# Reshaping a nanobody against EPSP synthase

The target is 5-enolpyruvylshikimate-3-phosphate (EPSP) synthase from Bacillales.

Target sequence: MSSADLKARSPWSTLNNVQSVSLSPPETHSIDGEISIPGSKSLTNRALILAALANGTSTLSGILKSDDSYWCIDALNRLGIKTEVEGDMITVHGNNAVWPNDNTDLYIGAAGTIARFLPGALAVAKKGSWVIEASNRMSERPVKPLIDALTEMGAAIDYLDKDGYFPLRITA

Starting nanobody, numbered sequentially along the chain: EVQLVESGGGLVQAGGSLGLSCSASGLIFSEASMGWYRQAPGKQREFVARISKSGKPSYADTVKGRFTISRDNAKNTVYLQMNSLKPEDTAVYYCSSVSDYSGVYWGQGTLVTVSS

The two are predicted to dock like this:
């Protein structure tokens, strides 16, 4: 089954004879487009994290302003990724998977997408140690399968309160 | 407005001890995770110690066994007891807080100088 298509159009149709699509990074340093999908909070936050990892500047339009995207942008800024927000557009100055602030606390609110993707994005860095705190509700959701997978890939991750739950310390 | 005020910094000789405290206001302290970071001149800020809202501490490897973090929820205060101090512990020490929906806040820092 194919990965989600980032285009606004949504018949994942067998009428096109394609059950999957391949995605490549843009040839330029920017992402330009408007994304409108069910659960757009999730896609907004994925796009933000990917833009931060990219080598270059990305412009994302049509972003959904929500508590989840607010905390995603806050976390990226605390990691040292520069952003400029104007209306429903955000410019993200990605730093090629290098986090300029390599030692800080981060807070992700109740954003499930950030909780799933940020630990891996930090773990791939060459150096750093970060604490990810989440809302009380998010901290009651188990994350052990994700953390076990990252640890099998070589990540150093510590549970800072209850085993299997946020908060986490990620050491790259 | 969340405010974190550190105190207890100063000059101390190597091998000595110093206690830092951080008073917090403008947040529900019992719901906050509290921590200490430090920044030496010319270096990036680094993690020192953290205590969860349930009271579970964690430490950087470089301070384990020498530093103890604790909290007093009745006084809205987190403490860092630093023993067996070394010149490389010289830094500005920053208190941090993270709580549900309030995000991350930092104090202004308190200078600790450890002379050899």
């Amino acid at each position: 089954m194919s990965s989600a298509d980032l285009k606004a159009r949504s018949p994942w149709s067998t009428l096109n004879n394609v059950q999957s699509v391949s995605l490549s990074p843009p040839e330029t340093h920017s992402i330009d487009g408007e994304i409108s999908i069910p659960g757009s909070k999730s896609l907004t936050n994925r796009a933000l994290i990917l833009a931060a990892l990219a080598n270059g500047t990305s412009t994302l339009s049509g972003i959904l302003k929500s508590d989840d995207s607010y905390w995603c942008i806050d976390a990226l800024n605390r990691l040292g990724i520069k952003t400029e927000v104007e209306g429903d557009m955000i410019t993200v100055h990605g730093n090629n998977a290098v986090w300029p602030n390599d030692n800080t606390d981060l807070y992700i609110g109740a954003a499930g997408t950030i909780a799933r993707f940020l630990p891996g994005a930090l773990a791939v860095a060459k150096k750093g140690s970060w604490v990810i705190e989440a809302s009380n509700r998010m901290s009651e959701r188990p994350v052990k399968p994700l953390i076990d997978a990252l640890t099998e890939m070589g990540a150093a991750i510590d549970y800072l309160d209850k085993d299997g739950y946020f908060p986490l310390r990620i050491t790259a | 407005e969340v405010q974190l005020v550190e105190s207890g910094g100063g000059l101390v000789q190597a091998g000595g001890s110093l206690g830092l405290s951080c008073s917090a206001s403008g947040l529900i302290f019992s719901e906050a995770s509290m921590g200490w970071y430090r920044q030496a001149p010319g270096k990036q800020r680094e993690f020192v110690a953290r205590i969860s809202k349930s009271g579970k501490p964690s430490y950087a490897d470089t301070v384990k066994g020498r530093f103890t973090i604790s909290r007093d929820n009745a006084k809205n205060t987190v403490y860092l007891q630093m023993n067996s101090l070394k010149p490389e512990d010289t830094a500005v020490y920053y208190c941090s807080s993270v709580s549900d929906y309030s995000g991350v806040y930092w104090g202004q820092g308190t200078l600790v100088t450890v002379s050899s």

All structures and changes in binding described here were computed, not measured.

## CDR2 and CDR3 side chains

The first trial made S54D in the binder's CDR2, a change strongly disfavored by the calculation. S54 had donated a hydrogen bond to D161 in a target loop, and the variant could not be placed reliably. Aspartate probably brought one negative charge too close to another.

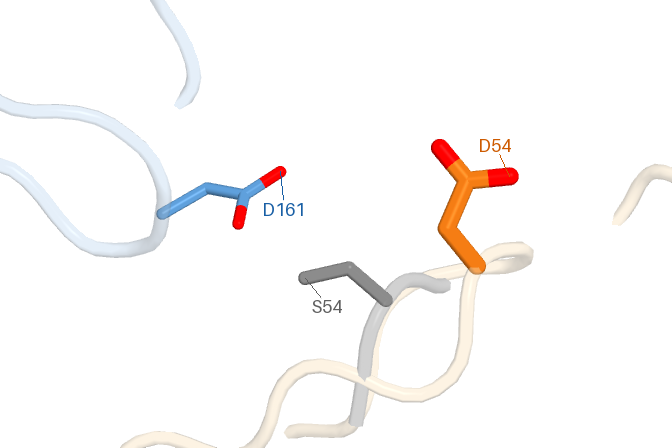
S54D near target D161, with the old side chain in gray, the new one in orange and target residues in blue. The close-ups each come from a single predicted structure, whose polar contacts are dashed; the text counts only contacts that most of the models share.

V104D, in CDR3, was far inferior by the score. The valine had rested against the target's R78, D105 and L106, with its backbone hydrogen-bonded to R78. No dependable complex emerged. Aspartate might have paired with R78, but likely suffered from lost nonpolar contact and the nearby acidic D105.

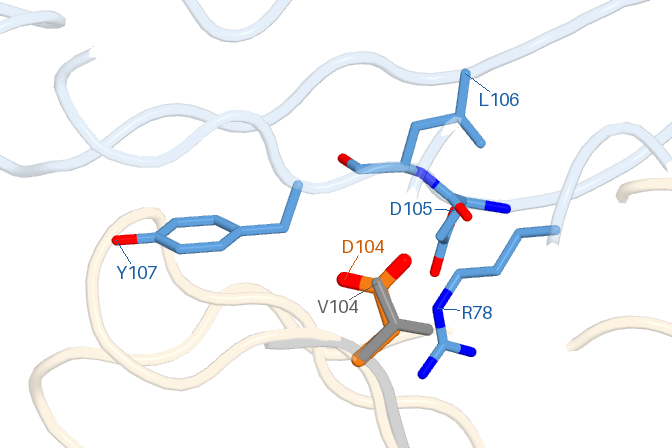
V104D overlaid on the earlier pose, with target R78, D105, L106 and Y107.

Another CDR3 change, V98H, was predicted to be very harmful. V98 had nestled among target strand residues D105, Y107 and E133. The variant's position was uncertain, but a bulky polar ring may fit poorly there.

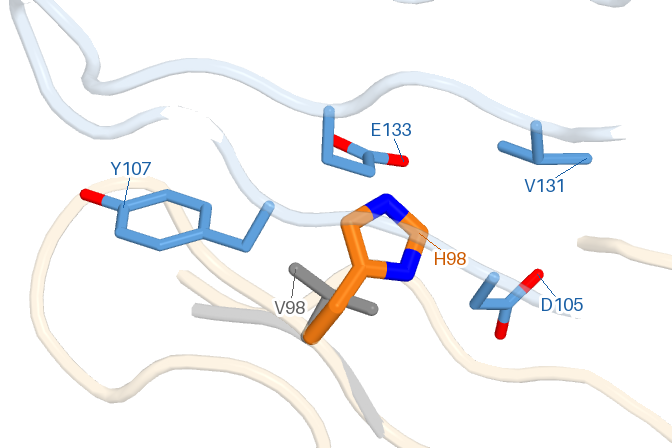
V98H overlaid on the earlier pose, with target D105, Y107, V131 and E133.

The calculation heavily disfavored V104Y. Tyrosine offers more surface than valine, yet gave no trustworthy model. The space beside the target's R78 and L106 may be too tight for an aromatic ring.

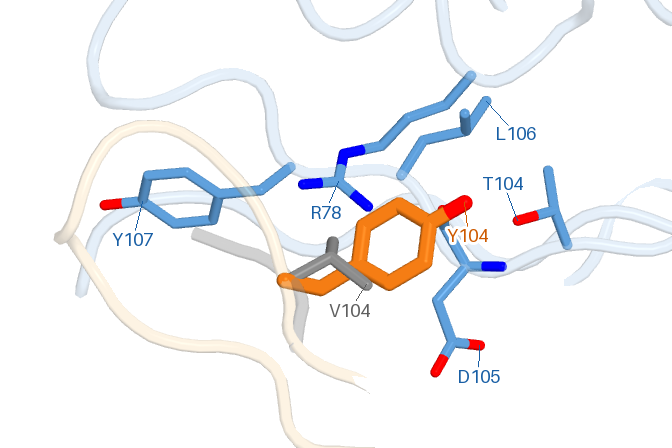
V104Y overlaid on the earlier pose, with target R78, T104, D105, L106 and Y107.

V104P was also far inferior by the score, with no reliable placement. Proline is compact and nonpolar, but it constrains the backbone, which here had bonded to target R78. This position seemed to depend on backbone shape as well as side-chain fit.

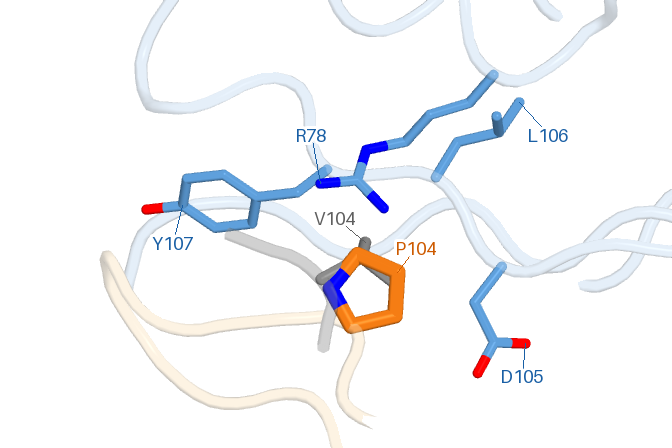
V104P with target R78, D105, L106 and Y107.

In CDR2, S58R was predicted to do severe harm. The serine had only grazed target L160, and the variant yielded no credible complex. So faint a contact does not explain the loss.

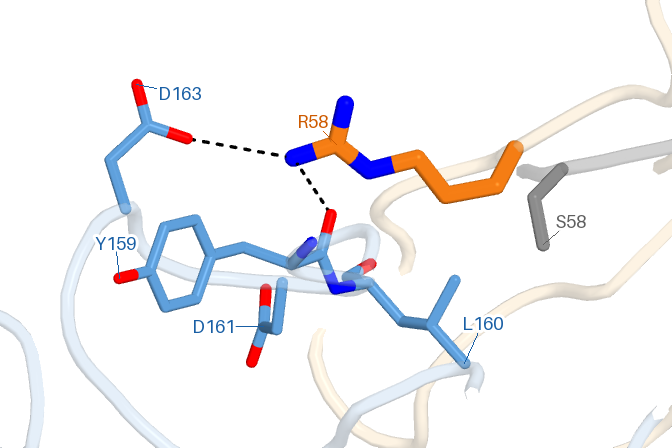
S58R with target Y159, L160, D161 and D163.

## CDR3 along the target's strands

The CDR3 change D100E was strongly favored by the calculation. Aspartate had hydrogen-bonded to target Y107 and touched S135 and N136. Glutamate lay against all of these and hydrogen-bonded to both the side chain and backbone of N136. Its extra methylene probably let the same charge reach better partners.

Elsewhere, binder R45 gained backbone bonding with target N103, and binder K56 formed a salt bridge with target D163. The bonds from binder Y37 to the target's D105 backbone and from the binder's V104 backbone to target R78 disappeared. This design became the current lead.

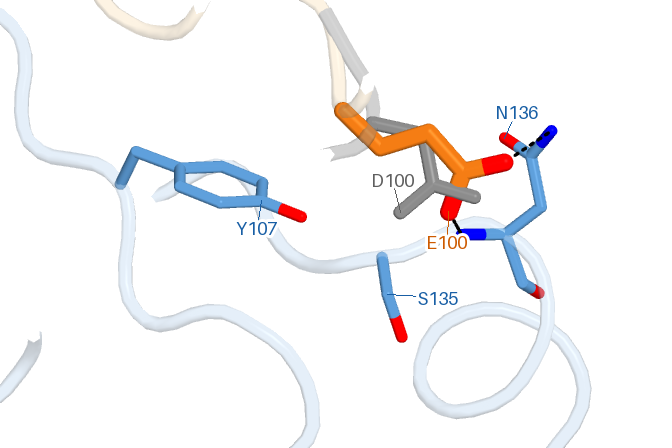
D100E with target Y107, S135 and N136.

Against that lead, V98T was far inferior by the score. Threonine kept valine's contacts with target Y107 and E133 but lost D105. Binder R45 also gave up its backbone bonding with target N103, although binder V104 regained its bond to R78. Since threonine nearly matches valine in shape, the result suggests that nonpolar character matters here.

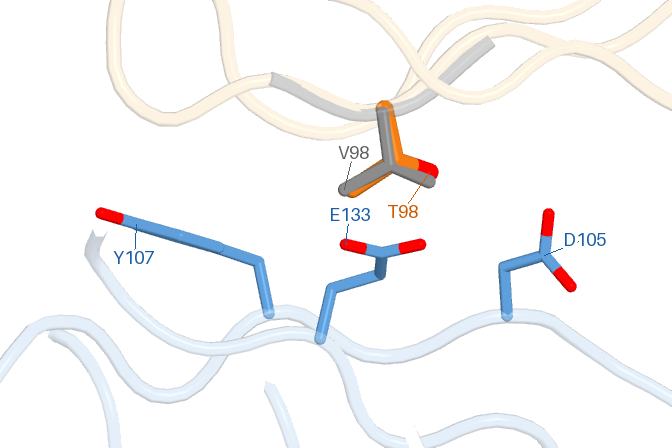
V98T with target D105, Y107 and E133.

V98N was predicted to be harmful. Asparagine hydrogen-bonded to target D105 and the L106 backbone and still touched E133, but lost valine's contact with Y107. Meanwhile, D105 lost its salt bridge with binder R50 and its hydrogen bond with binder S96. The new bonds apparently came at the expense of existing ones.

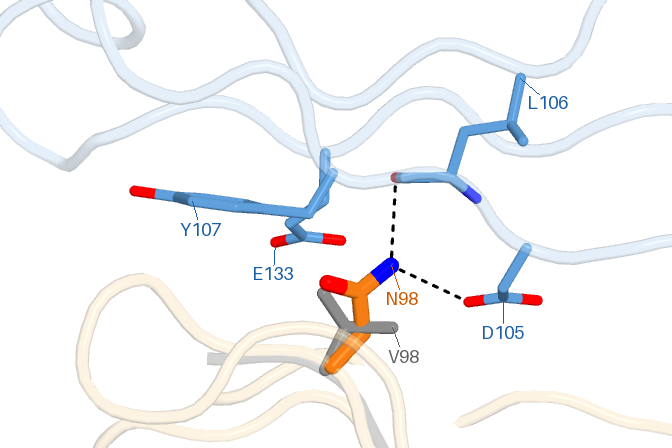
V98N with target D105, L106, Y107 and E133.

## Around the target's E133 and L160

One trial combined R50H, S54A and Y59H in CDR2, and the result was superior by the score. R50 had formed salt bridges with target D105 and E133 while touching V131. Histidine kept V131, hydrogen-bonded to E133 and added contact with L160.

A54 gave up serine's hydrogen bond and merely brushed target D161, while position 59 stayed at the fringe of target R169. The binder's V104 backbone bonded to R78 again. A ring at 50 may suit this partly nonpolar patch, but no single change can take the credit. All three joined D100E in the current lead.

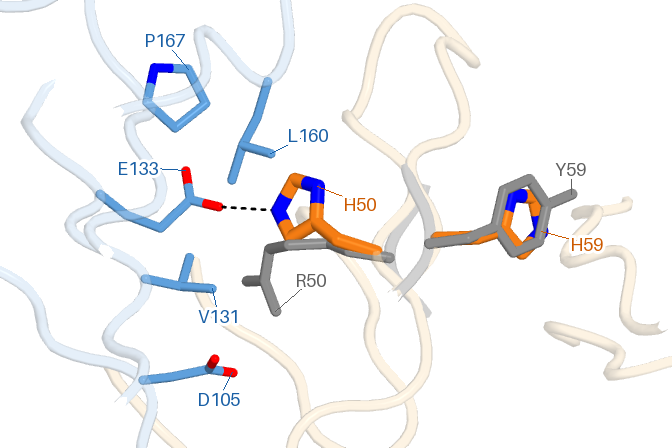
R50H and Y59H with target D105, V131, E133, L160 and P167.

The calculation disfavored S33F, in CDR1. Phenylalanine traded serine's hydrogen bond to target E133 for nonpolar contact with V131, L160 and P167. Binder H50 also lost its bond to E133, and binder F47 lost touch with V131. The ring may have crowded its neighbors and left E133 short of partners.

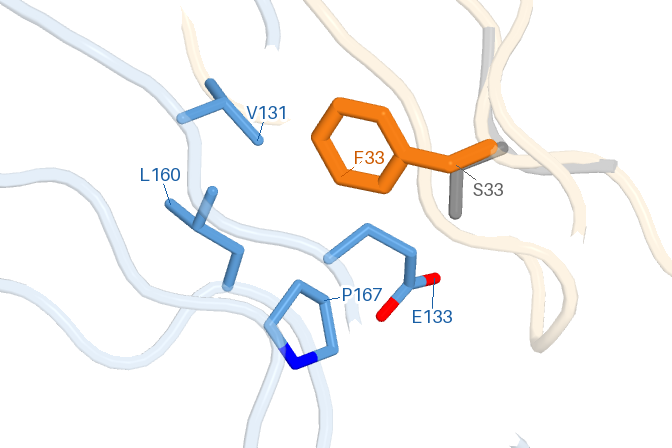
S33F with target V131, E133, L160 and P167.

Together, H50R, V98I and E100D were predicted to be very harmful, and no convincing complex formed. The two reversions removed the histidine that had touched target L160 and the glutamate that had bonded to N136, while isoleucine added bulk beside Y107. Undoing D100E plausibly contributed, but the effects cannot be separated.

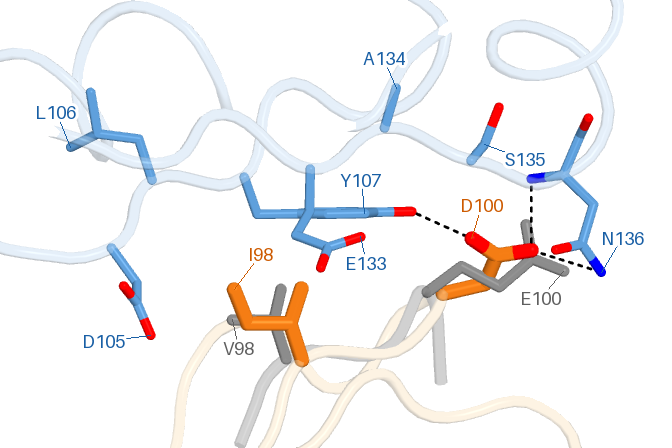
E100D and V98I with target D105, L106, Y107, E133, S135 and N136.

H50Y alone was predicted to be harmless, scoring about level with the current lead, which kept its histidine. Tyrosine preserved the hydrogen bond to target E133 and the contacts with V131 and L160, and also reached P167. Binder E31 lost its bond to target N136. Either polar ring seemed able to serve this mixed surface.

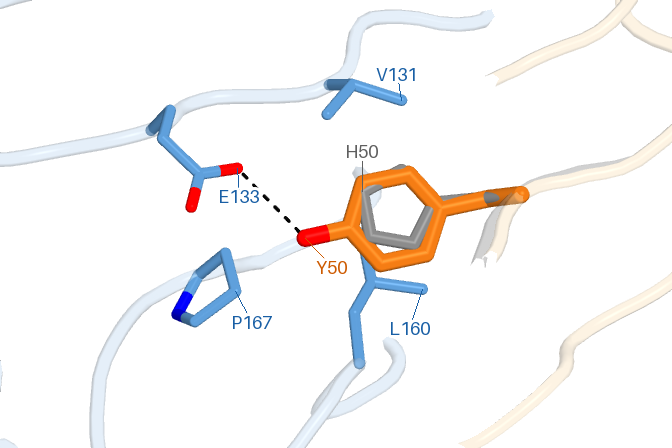
H50Y with target V131, E133, L160 and P167.

The CDR2 combination H50W, K53L and K56L was far inferior by the score and could not be positioned with confidence. K53 had hydrogen-bonded to target N136, while K56 had bonded to the D161 backbone and paired with D163. Leucine side chains can do none of this, and tryptophan may have been too large to replace histidine beside E133. Any of these could be responsible.

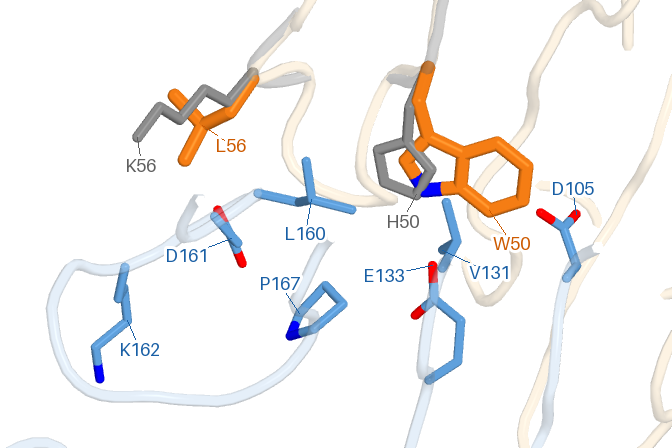
H50W and K56L overlaid on the earlier pose, with target D105, V131, E133, L160, D161 and P167.

S33P was essentially neutral in the calculation and was not carried forward. Proline lay against target E133 instead of hydrogen-bonding to it. The binder's E100 gained a backbone bond to target Y107, while its E31, H50 and V98 lost contacts with N136, V131 and D105, respectively. Set beside S33F, this suggests that small size mattered more than serine's hydroxyl.

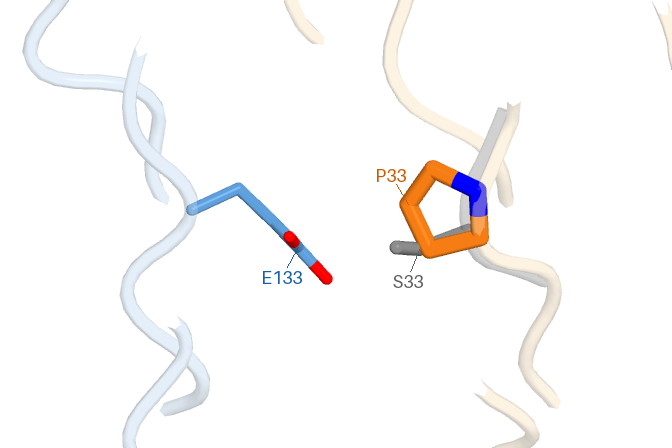
S33P with target E133.

## CDR3 around the target's D105 and Y107

The calculation strongly disfavored S96M, V98I and S99V made together in CDR3. S96 had hydrogen-bonded to target D105, V98 had fitted beside it, and S99 had only skimmed Y107. With no dependable structure, added bulk and the loss of a polar partner for D105 remain possible explanations.

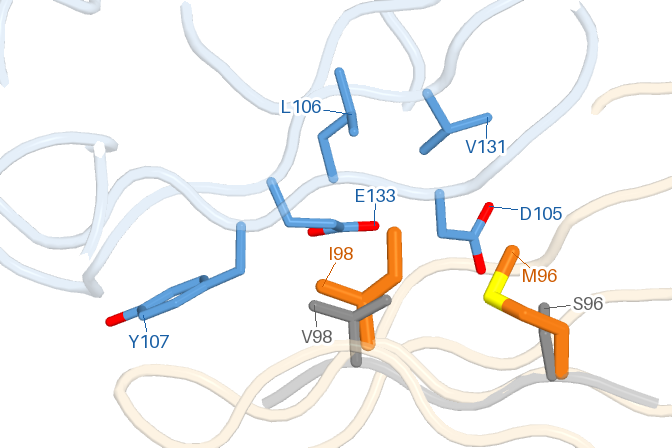
V98I and S96M overlaid on the earlier pose, with target D105, L106, Y107, V131 and E133.

S33Y, S99F and V104W, spanning CDR1 and CDR3, were jointly predicted to be very harmful. Large aromatics replaced small residues near the target's E133, Y107 and R78, and the binding arrangement became uncertain. Crowding would fit the S33F and V104Y results, though no individual culprit was isolated.

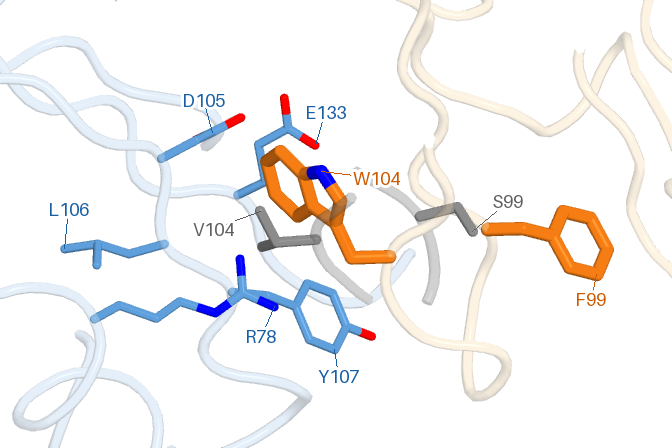
V104W and S99F with target R78, D105, L106, Y107 and E133.

## The whole interface

The best design carried R50H, S54A, Y59H and D100E. It was far superior to the starting nanobody by the score, and its interface was confidently predicted.

Final sequence: EVQLVESGGGLVQAGGSLGLSCSASGLIFSEASMGWYRQAPGKQREFVAHISKAGKPSHADTVKGRFTISRDNAKNTVYLQMNSLKPEDTAVYYCSSVSEYSGVYWGQGTLVTVSS

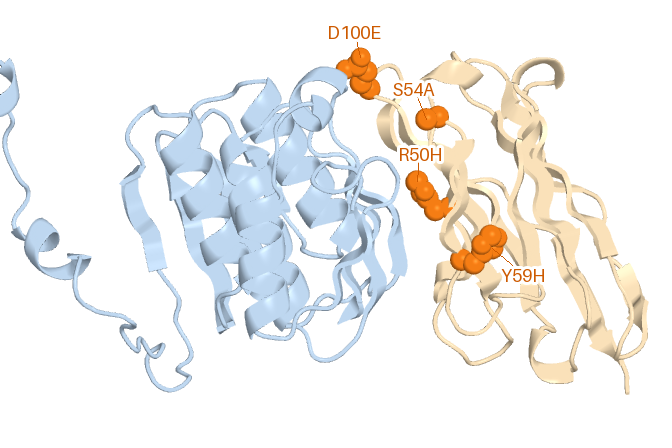
The final complex, with the target in pale blue, the binder in pale orange and side chains that differ from the start as orange spheres.

The predictions favor a binder that fits closely along the target strand from N103 to Y107. Framework residues Y37, R45 and F47 held that strand through packing and hydrogen bonds, though none was varied. In CDR3, S96 supplied a polar partner for target D105, and compact, nonpolar valine was preferred at 98 and 104 over every replacement tried. Glutamate at 100, long enough to hydrogen-bond with target N136, gave the clearest predicted gain from a single change.

Over the target's V131, E133 and L160, the calculations favor a ring that can hydrogen-bond at binder position 50, either histidine or tyrosine, beside a small residue at 33. The acidic target loop bearing D161 and D163 appears suited to lysine at 56 and a small, uncharged residue at 54.

The predictions argue against acid at binder position 54 or 104, proline at 104, polar replacements at 98, arginine at 58 and large aromatics at 33 or 104.